Mutating a minibinder against a glutaredoxin-like protein

The target is a glutaredoxin-like protein from the fish family Leuciscidae: MLLSSVFRRLCTSTQRPVLLLFTKDPCPLCDEAKAALEPYTHRVQLQEVDITLPENRVWFDRYRYHIPVFHLNGQFLMMHRVNATLLEKRLDEATTTGQ

The starting binder is a helical protein of 86 residues: SEIKALYAMLYRILDRIEEIDRLEPSEEVLNLFAELGKIFMALQEVDAADDEDADKKVEKLWNKANKLFEKARKLEYEVKKKRKNQ

A model of the two together, with the target as the first chain:
């Protein structure tokens, strides 16, 4: 029982929520966003989604005027800039709910 | 929550504006996207702060979202009417 509990905590501590960054090249705001995310690299799995790729046409039509756009664990989080307060709030919520 | 419901409403508005843009790109459509972005940004700040005034702030943003939705519906009607008359 205690060993199982410890094992789950260790596994959970190595799993980081996925942060999707919807982006394109060039995108100065996206570059600023990636810089603002540097302190969080140990807390998230950052995955970039290039909205200009043919397979991402749905995201291009949806987000091209609002990039950068951020989803955390598949749900909309924020757009245009990193909001550190909101990001930390959502990361803390993801940790306490077991994701 | 009211915040979650408003995010859902903003996505419905986004879907509508996206459809109008596919039918007929215009400066009016670009303005609708810009207004929507401002509401998203304001909601993010309310969501982040989550203070005791959050419900009142969400209600004000909901009113702005409803007005934007009506602007989008009006533009959609005008675009579709124009295409019928061709």
């Amino acid at each position: 029982m205690l060993l199982s509990s410890v094992f789950r905590r260790l596994c959970t501590s190595t799993q980081r929520p996925v942060l999707l960054l919807f982006t394109k090249d060039p995108c100065p705001l996206c570059d600023e966003a990636k810089a603002a995310l540097e302190p969080y690299t140990h807390r998230v799995q950052l995955q970039e989604v290039d909205i200009t790729l043919p397979e991402n046409r749905v995201w291009f039509d949806r987000y091209r005027y609002h990039i950068p756009v951020f989803h955390l664990n598949g749900q909309f989080l924020m757009m245009h800039r990193v909001n550190a307060t909101l990001l930390e709030k959502r990361l803390d919520e993801a940790t306490t709910t077991g994701q | 929550s009211e915040i979650k419901a408003l995010y859902a409403m903003l996505y419905r508005i986004l879907d509508r504006i996206e459809e109008i843009d596919r039918l007929e790109p215009s400066e009016e459509v670009l303005n609708l996207f810009a207004e929507l972005g401002k509401i998203f940004m304001a909601l993010q700040e309310v969501d982040a702060a989550d203070d005791e005034d959050a419900d009142k702030k969400v209600e004000k943003l909901w009113n702005k979202a409803n007005k934007l939705f009506e602007k989008a519906r009006k533009l959609e009607y005008e675009v579709k009417k124009k295409r019928k008359n061709q």

The site on the target has a charged patch around Asp61, Arg62 and Arg64, which faces the binder's first helix. The second helix runs from the target's Tyr65 and His66, across a hydrophobic strand carrying Phe76, Met78 and Met79, to Asn83, Thr85, Leu86, Lys89 and Arg90. All structures and binding changes here are computed, not measured. Each candidate is built from the best design so far, called the reference, and compared with it.

The first candidate changes Glu18 to Lys in helix 1. Versus the reference, it is predicted to be a much weaker binder. Glu18 forms a salt bridge with the target's Arg62, though it also sits near the like-charged Asp61. Lysine reverses both relationships, and no reliable bound arrangement emerges, suggesting that the attraction to Arg62 matters more.

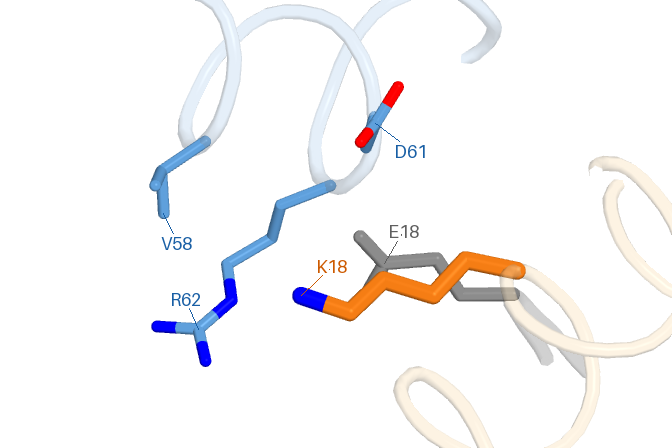
Glu18 to Lys beside the target's Val58, Asp61 and Arg62, with the old side chain gray, the new one orange and target residues blue. Throughout, dashed lines are the polar contacts of just the one model drawn; the description keeps to bonds found in a majority of the models.

A candidate with Tyr7 to Phe and Asp21 to Gln, both in helix 1, is set against the reference, and its computed binding is far inferior. Tyr7 rests on the target's Phe76, and Asp21 pairs with its Arg64. Removing a hydroxyl and a charge leaves the binder's placement uncertain, and either loss could be responsible.

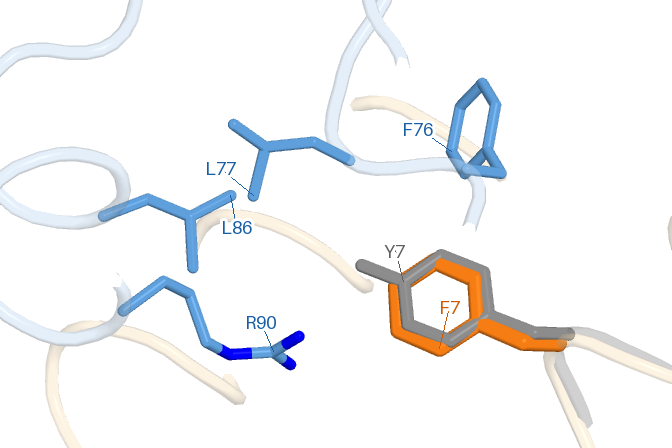
Tyr7 to Phe, with the target's Phe76, Leu77, Leu86 and Arg90.

Introducing Gly37 to Lys, Gln44 to Lys and Glu45 to Asn into helix 2 sharply lowers predicted affinity. Gly37 grazes the target's His66 and Met79, Gln44 hydrogen-bonds to the backbone of its Met79, and Glu45 to its Asn83. No dependable complex results, perhaps because two long cations crowd a close-fitting surface.

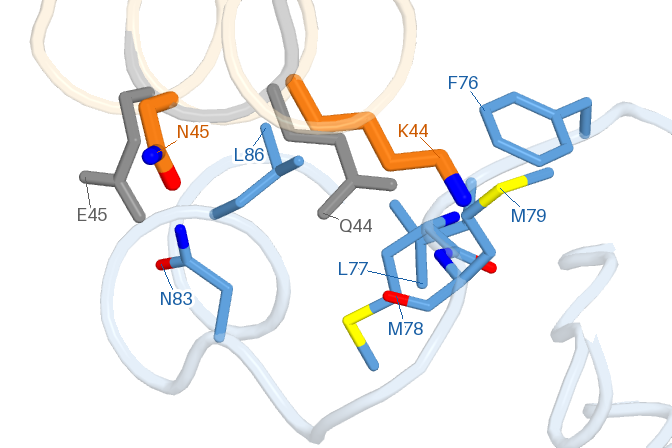
Gln44 to Lys and Glu45 to Asn, laid onto the reference's pose, near the target's Met78, Met79 and Asn83.

Two hydrophobic mutations in helix 2, Gln44 to Ile and Ala48 to Leu, greatly weaken modelled binding. Gln44 lies against the target's Met78 and Leu86, and Ala48 against its Thr85 and Leu86. Greasier residues might seem suitable, but isoleucine cannot make glutamine's hydrogen bond and leucine needs more room than alanine. The candidate has no trustworthy docking.

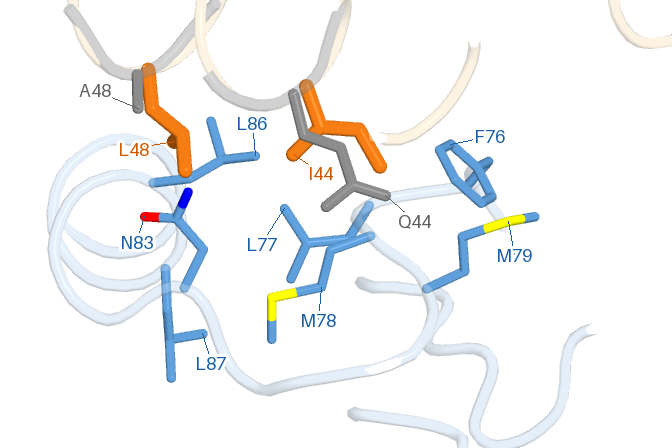
Gln44 to Ile and Ala48 to Leu, laid onto the reference's pose, near the target's Met78, Met79 and Leu86.

The combined substitution of Asp15 to Gln, Gln44 to Leu and Ala48 to Thr strongly reduces expected affinity. It removes the charge by which Asp15, in helix 1, pairs with the target's Arg62, gives up the amide at 44 and adds a branch at 48. The bound position is unresolved, and the three effects cannot be separated.

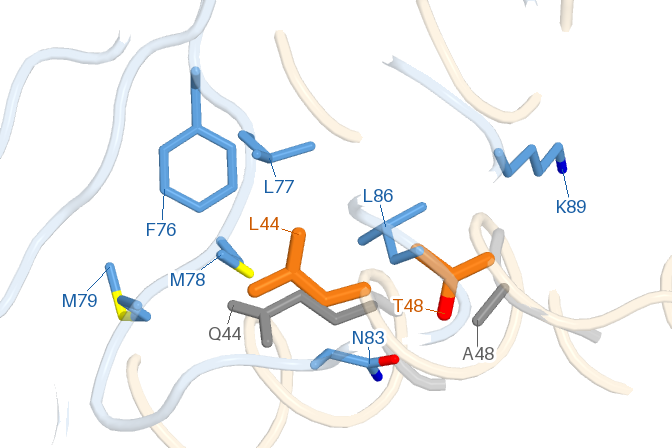
Gln44 to Leu and Ala48 to Thr, laid onto the reference's pose, near the target's Met79, Asn83 and Leu86.

Versus the reference, a candidate with Tyr7 to Pro, Phe33 to Tyr and Ala48 to His is probably a far weaker binder. Phe33, in helix 2, lies against the target's Tyr65 and His66. It gains a hydroxyl, while proline may disturb helix 1 and histidine adds bulk at 48. Any of these could explain why no convincing complex appears.

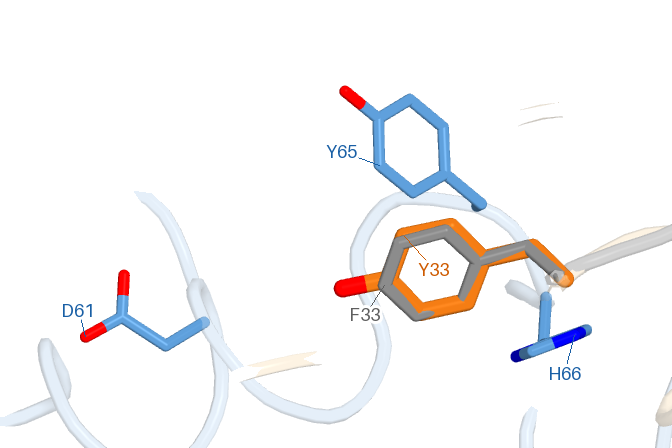
Phe33 to Tyr, laid onto the reference's pose, with the target's Asp61, Tyr65 and His66.

Ala48 to Met is set against the reference alone, and its predicted binding is far inferior. Even this flexible side chain leaves the binder without a clear placement. The likely reading is that the space against the target's Thr85 and Leu86 fits little more than a methyl group.

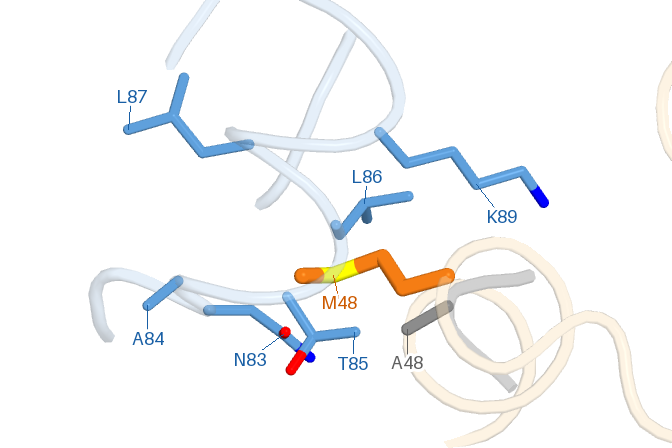
Ala48 to Met, laid onto the reference's pose, among the target's Asn83, Thr85, Leu86 and Lys89.

Introducing Glu45 to Pro lowers computed affinity by a wide margin. Proline cannot keep the hydrogen bond to the target's Asn83, and it tends to bend a helix, here right beside the binder's Gln44. The resulting complex is too uncertain to interpret.

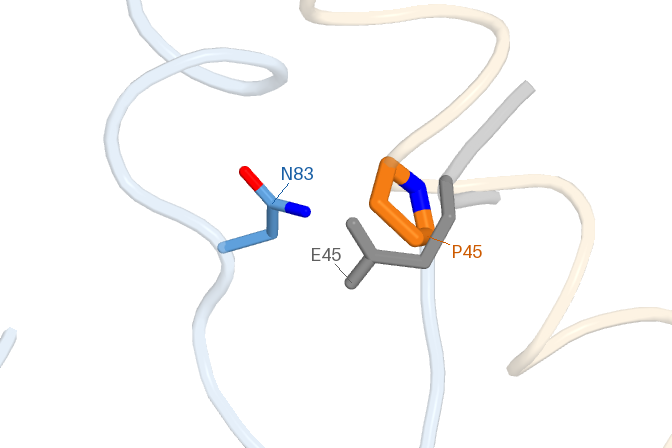
Glu45 to Pro, with the target's Asn83.

A mutation in each contacting helix, Tyr11 to Met and Glu45 to Asp, strengthens predicted binding. Tyr11 hydrogen-bonds to the target's Tyr63 and touches its Phe76, whereas Met11 only brushes Arg62 and Tyr63. The shorter Asp45 keeps the bond to the target's Asn83. The binder's Leu14 now reaches the target's Tyr63, and its Met41 reaches Arg81, so the smaller side chains may let the helices settle closer. Neither mutation can take sole credit, and both enter the reference.

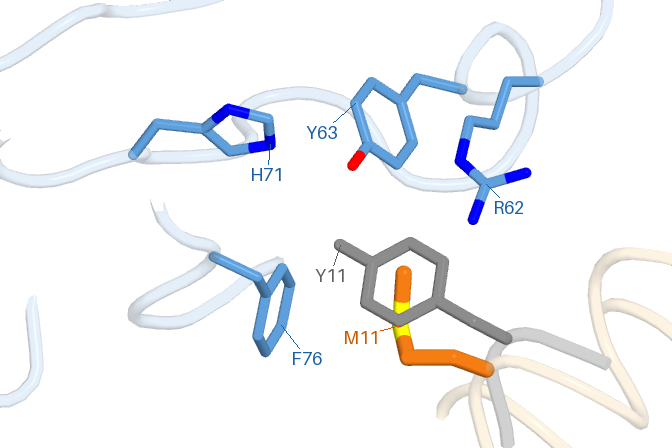
Tyr11 to Met, with the target's Arg62, Tyr63, His71 and Phe76.

The double substitution Glu18 to Arg and Asp21 to Glu reduces modelled affinity. Glu21 keeps the salt bridge to the target's Arg64 and adds hydrogen bonding and packing with its Tyr65. Arg18 still touches the target's Asp61 and Arg62 but loses the salt bridge, which plausibly outweighs those gains.

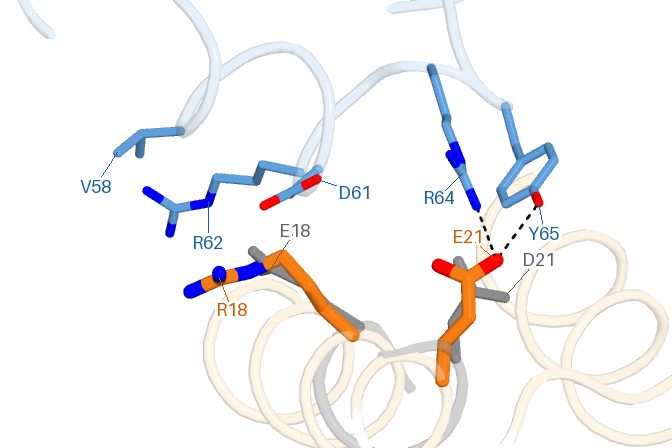
Glu18 to Arg and Asp21 to Glu, with the target's Asp61, Arg62, Arg64 and Tyr65.

Versus the reference, a candidate combining Glu18 to Arg, Asp21 to Glu and Lys81 to Ile is probably the weaker binder. Glu21 behaves as before, while Arg18 now touches only the target's Asp61. The binder's position 81, in helix 3, makes no lasting contact as either residue, so the charge reversal remains the likeliest cause.

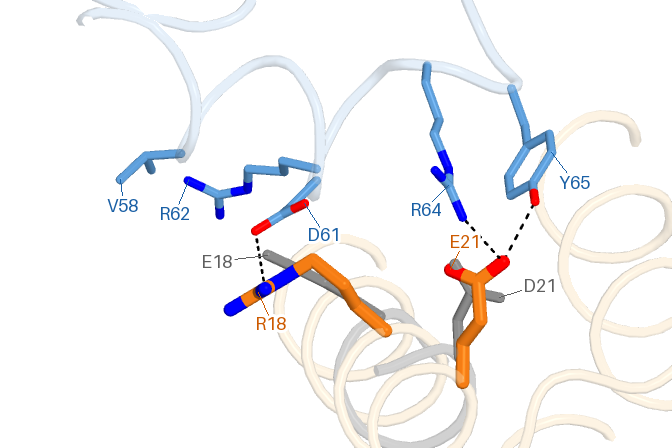
Glu18 to Arg and Asp21 to Glu, with the target's Val58, Asp61, Arg62, Arg64 and Tyr65.

A candidate with Ile3 to Met and Leu23 to Val in helix 1, plus Asp55 to Glu in helix 3, is set against the reference, and its computed binding is about the same. None of these positions steadily touches the target before or after, and the mutations are not kept.

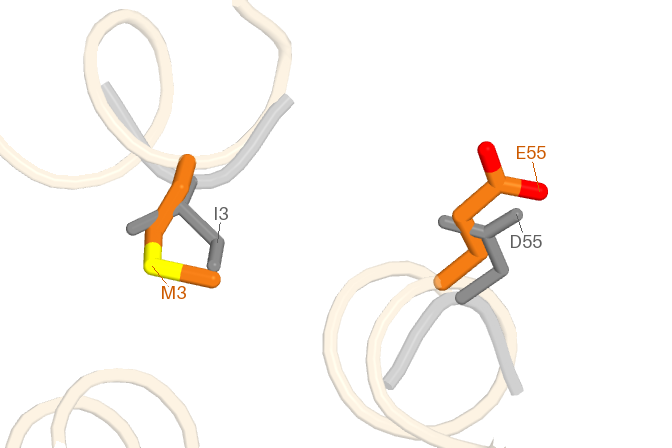
Ile3 to Met and Asp55 to Glu, with no target residue close enough to draw.

Introducing Glu2 to Leu in helix 1, with Leu30 to Met and Glu35 to Ala in helix 2, raises predicted affinity. Met30 lies against the target's Tyr65 just as leucine does, and positions 2 and 35 stay clear of the target. The contacts do not explain the gain. All three mutations join the reference.

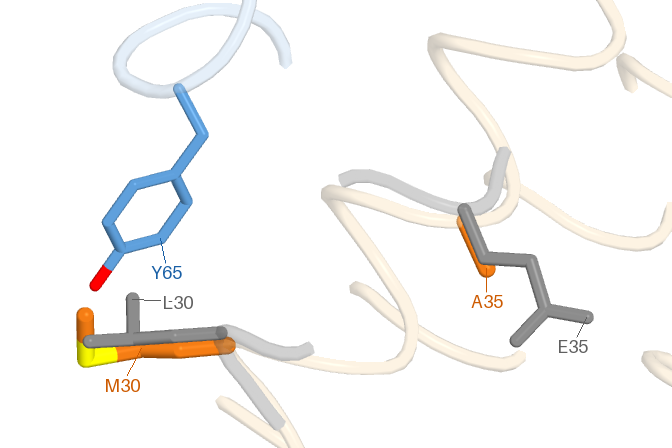
Leu30 to Met and Glu35 to Ala, with the target's Tyr65.

A single mutation in helix 2, Gln44 to Asp, severely weakens modelled binding. Aspartate still touches the target's Met78 and Leu86 but loses the hydrogen bond to the Met79 backbone, and the binder's Tyr7 slips off the target's Phe76. A short, charged side chain with no hydrogen to donate seems a poor replacement for an amide in these hydrophobic surroundings.

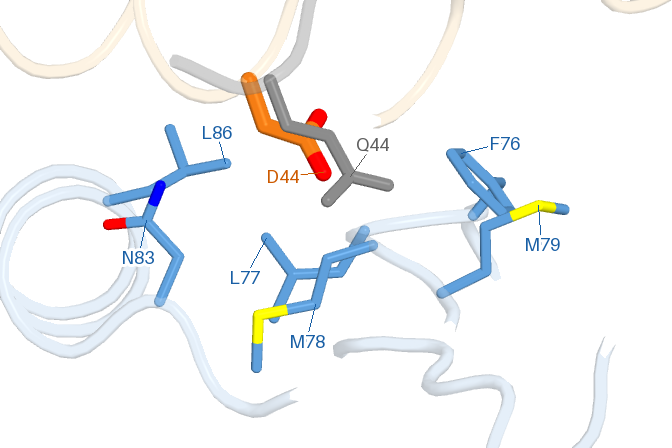
Gln44 to Asp, with the target's Phe76, Met78, Met79 and Leu86.

The Phe33 to Met substitution enhances expected affinity. Methionine stays against the target's Tyr65 and His66, although the binder's backbone hydrogen bond to His66 disappears. Meanwhile the binder's Asp21 gains hydrogen bonding and packing with Tyr65. A slimmer, flexible side chain may let that target loop nestle between the helices. Met33 enters the reference.

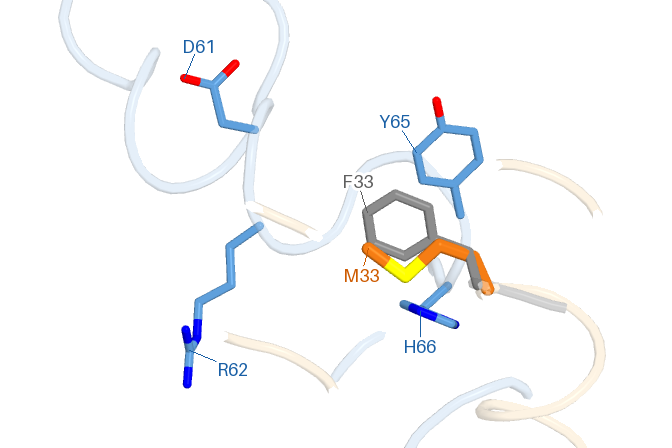
Phe33 to Met, with the target's Asp61, Arg62, Tyr65 and His66.

Versus the reference, a candidate with Asp21 to Met, Asp45 to Ser and Asp47 to Glu is probably a much weaker binder. Met21 still touches the target's Tyr65 but loses the polar bonds to it and to Arg64. Asp45, which by now also pairs with the target's Arg81, gives way to a serine with no lasting contact, and the binder's Met41 leaves Arg81 too. Glu47, in helix 2, keeps the salt bridge to the target's Arg90 but not to its Lys89. The lost charge pairs probably add up.

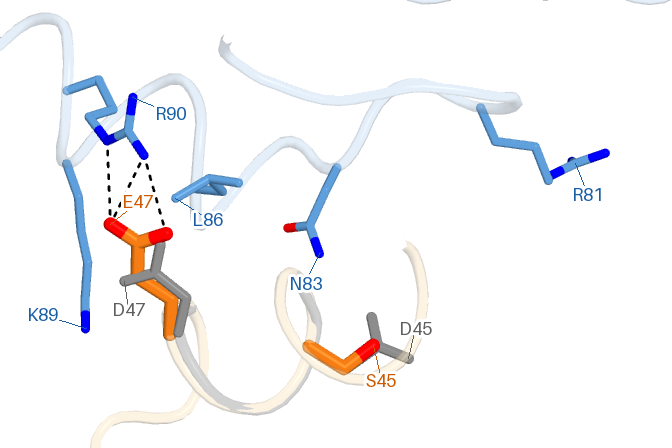
Asp47 to Glu and Asp45 to Ser, with the target's Arg81, Asn83, Leu86, Lys89 and Arg90.

A candidate with Asp15 to Trp, Gly37 to Asn and Asp45 to Tyr is set against the reference, and its predicted binding is far inferior. Bulky rings replace the acids paired with the target's Arg62 and Arg81, and a side chain appears where Gly37 skims its His66, Met79 and His80. No credible complex remains to show which matters most.

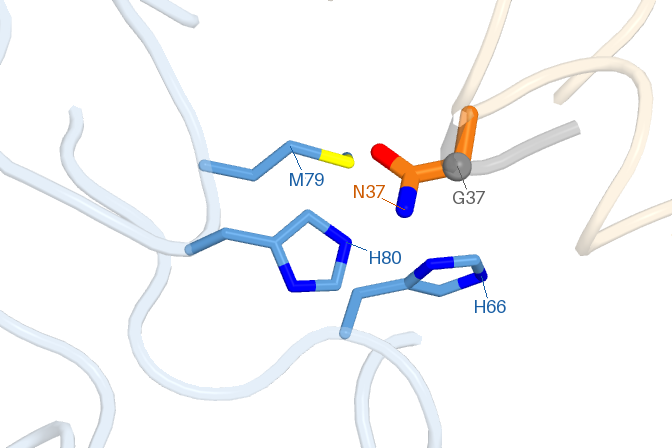
Gly37 to Asn, with the target's His66, Met79 and His80.

Introducing Phe40 to Met, Asp45 to Glu and Ala48 to Glu into helix 2 greatly lowers computed affinity. Met40 keeps phenylalanine's contacts with the target's Phe76 and Met79. Glu48 leaves the target's Leu86 and bonds to its Asn83, while Glu45 loses hold of both Asn83 and Arg81. The binder's Asp21 also parts from the target's Tyr65, hinting that the longer acids shift the whole binder.

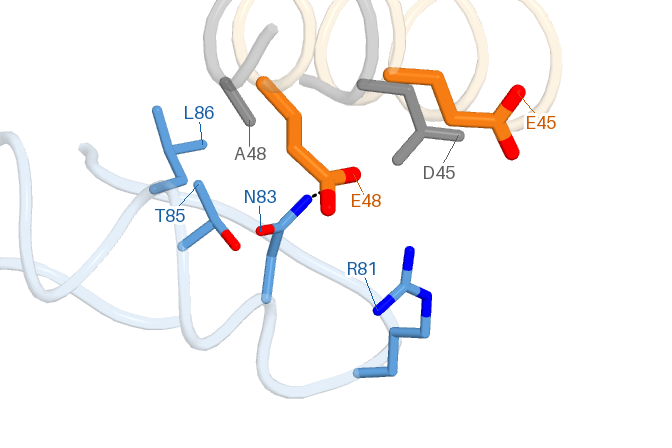
Ala48 to Glu and Asp45 to Glu, with the target's Arg81, Asn83, Thr85 and Leu86.

Three mutations, Arg22 to Glu in helix 1, Pro25 to Val in the following loop and Ala48 to Val, greatly weaken predicted binding. In the reference, Arg22 and Pro25 only graze the target's Asp61 and Arg64, respectively. The candidate cannot be placed reliably. Crowding at 48 would fit the earlier results, though an acid near the target's Asp61 may contribute.

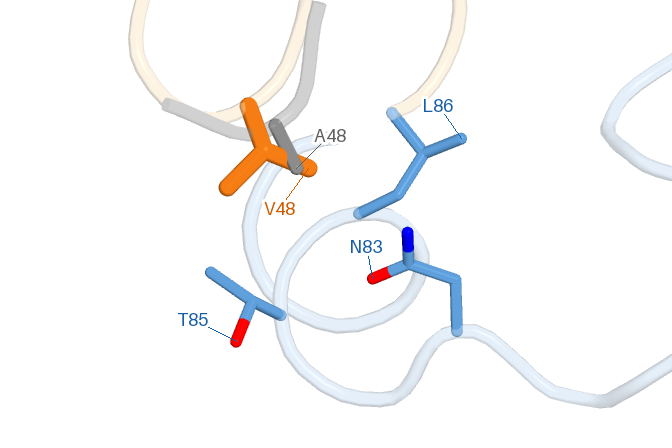
Ala48 to Val, with the target's Asn83, Thr85 and Leu86.

The best design overall carries Glu2 to Leu, Tyr11 to Met, Leu30 to Met, Phe33 to Met, Glu35 to Ala and Glu45 to Asp. It is predicted to bind far better than the start, through a confidently modelled interface.

Its sequence is: SLIKALYAMLMRILDRIEEIDRLEPSEEVMNLMAALGKIFMALQDVDAADDEDADKKVEKLWNKANKLFEKARKLEYEVKKKRKNQ

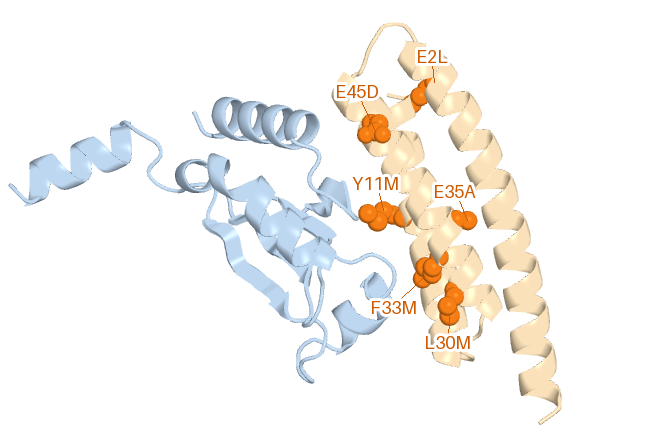
The final complex, with the target pale blue, the binder pale orange and side chains that differ from the start as orange spheres.

The predictions favor a binder that meets this target's basic residues with acids: Asp15 and Glu18 for the target's Arg62, Asp21 for Arg64, Asp45 for Arg81, and Asp47 and Asp50 for Lys89, with Asp47 also reaching Arg90. Between these, they favor a hydrophobic face, with the binder's Tyr7, Met11 and Phe40 on the target's Phe76, and Met30 and Met33 on its Tyr65. Of the methionines, only Met33 is shown to help on its own.

In helix 2, the predictions favor glutamine at 44, which bonds to the target's backbone, and alanine at 48, where every larger residue tried belongs to a candidate with much weaker computed binding. They argue against positive charge at 18, proline in the contacting helices and, less certainly, any side chain at 37 or the loss of the acids that face the target's arginines.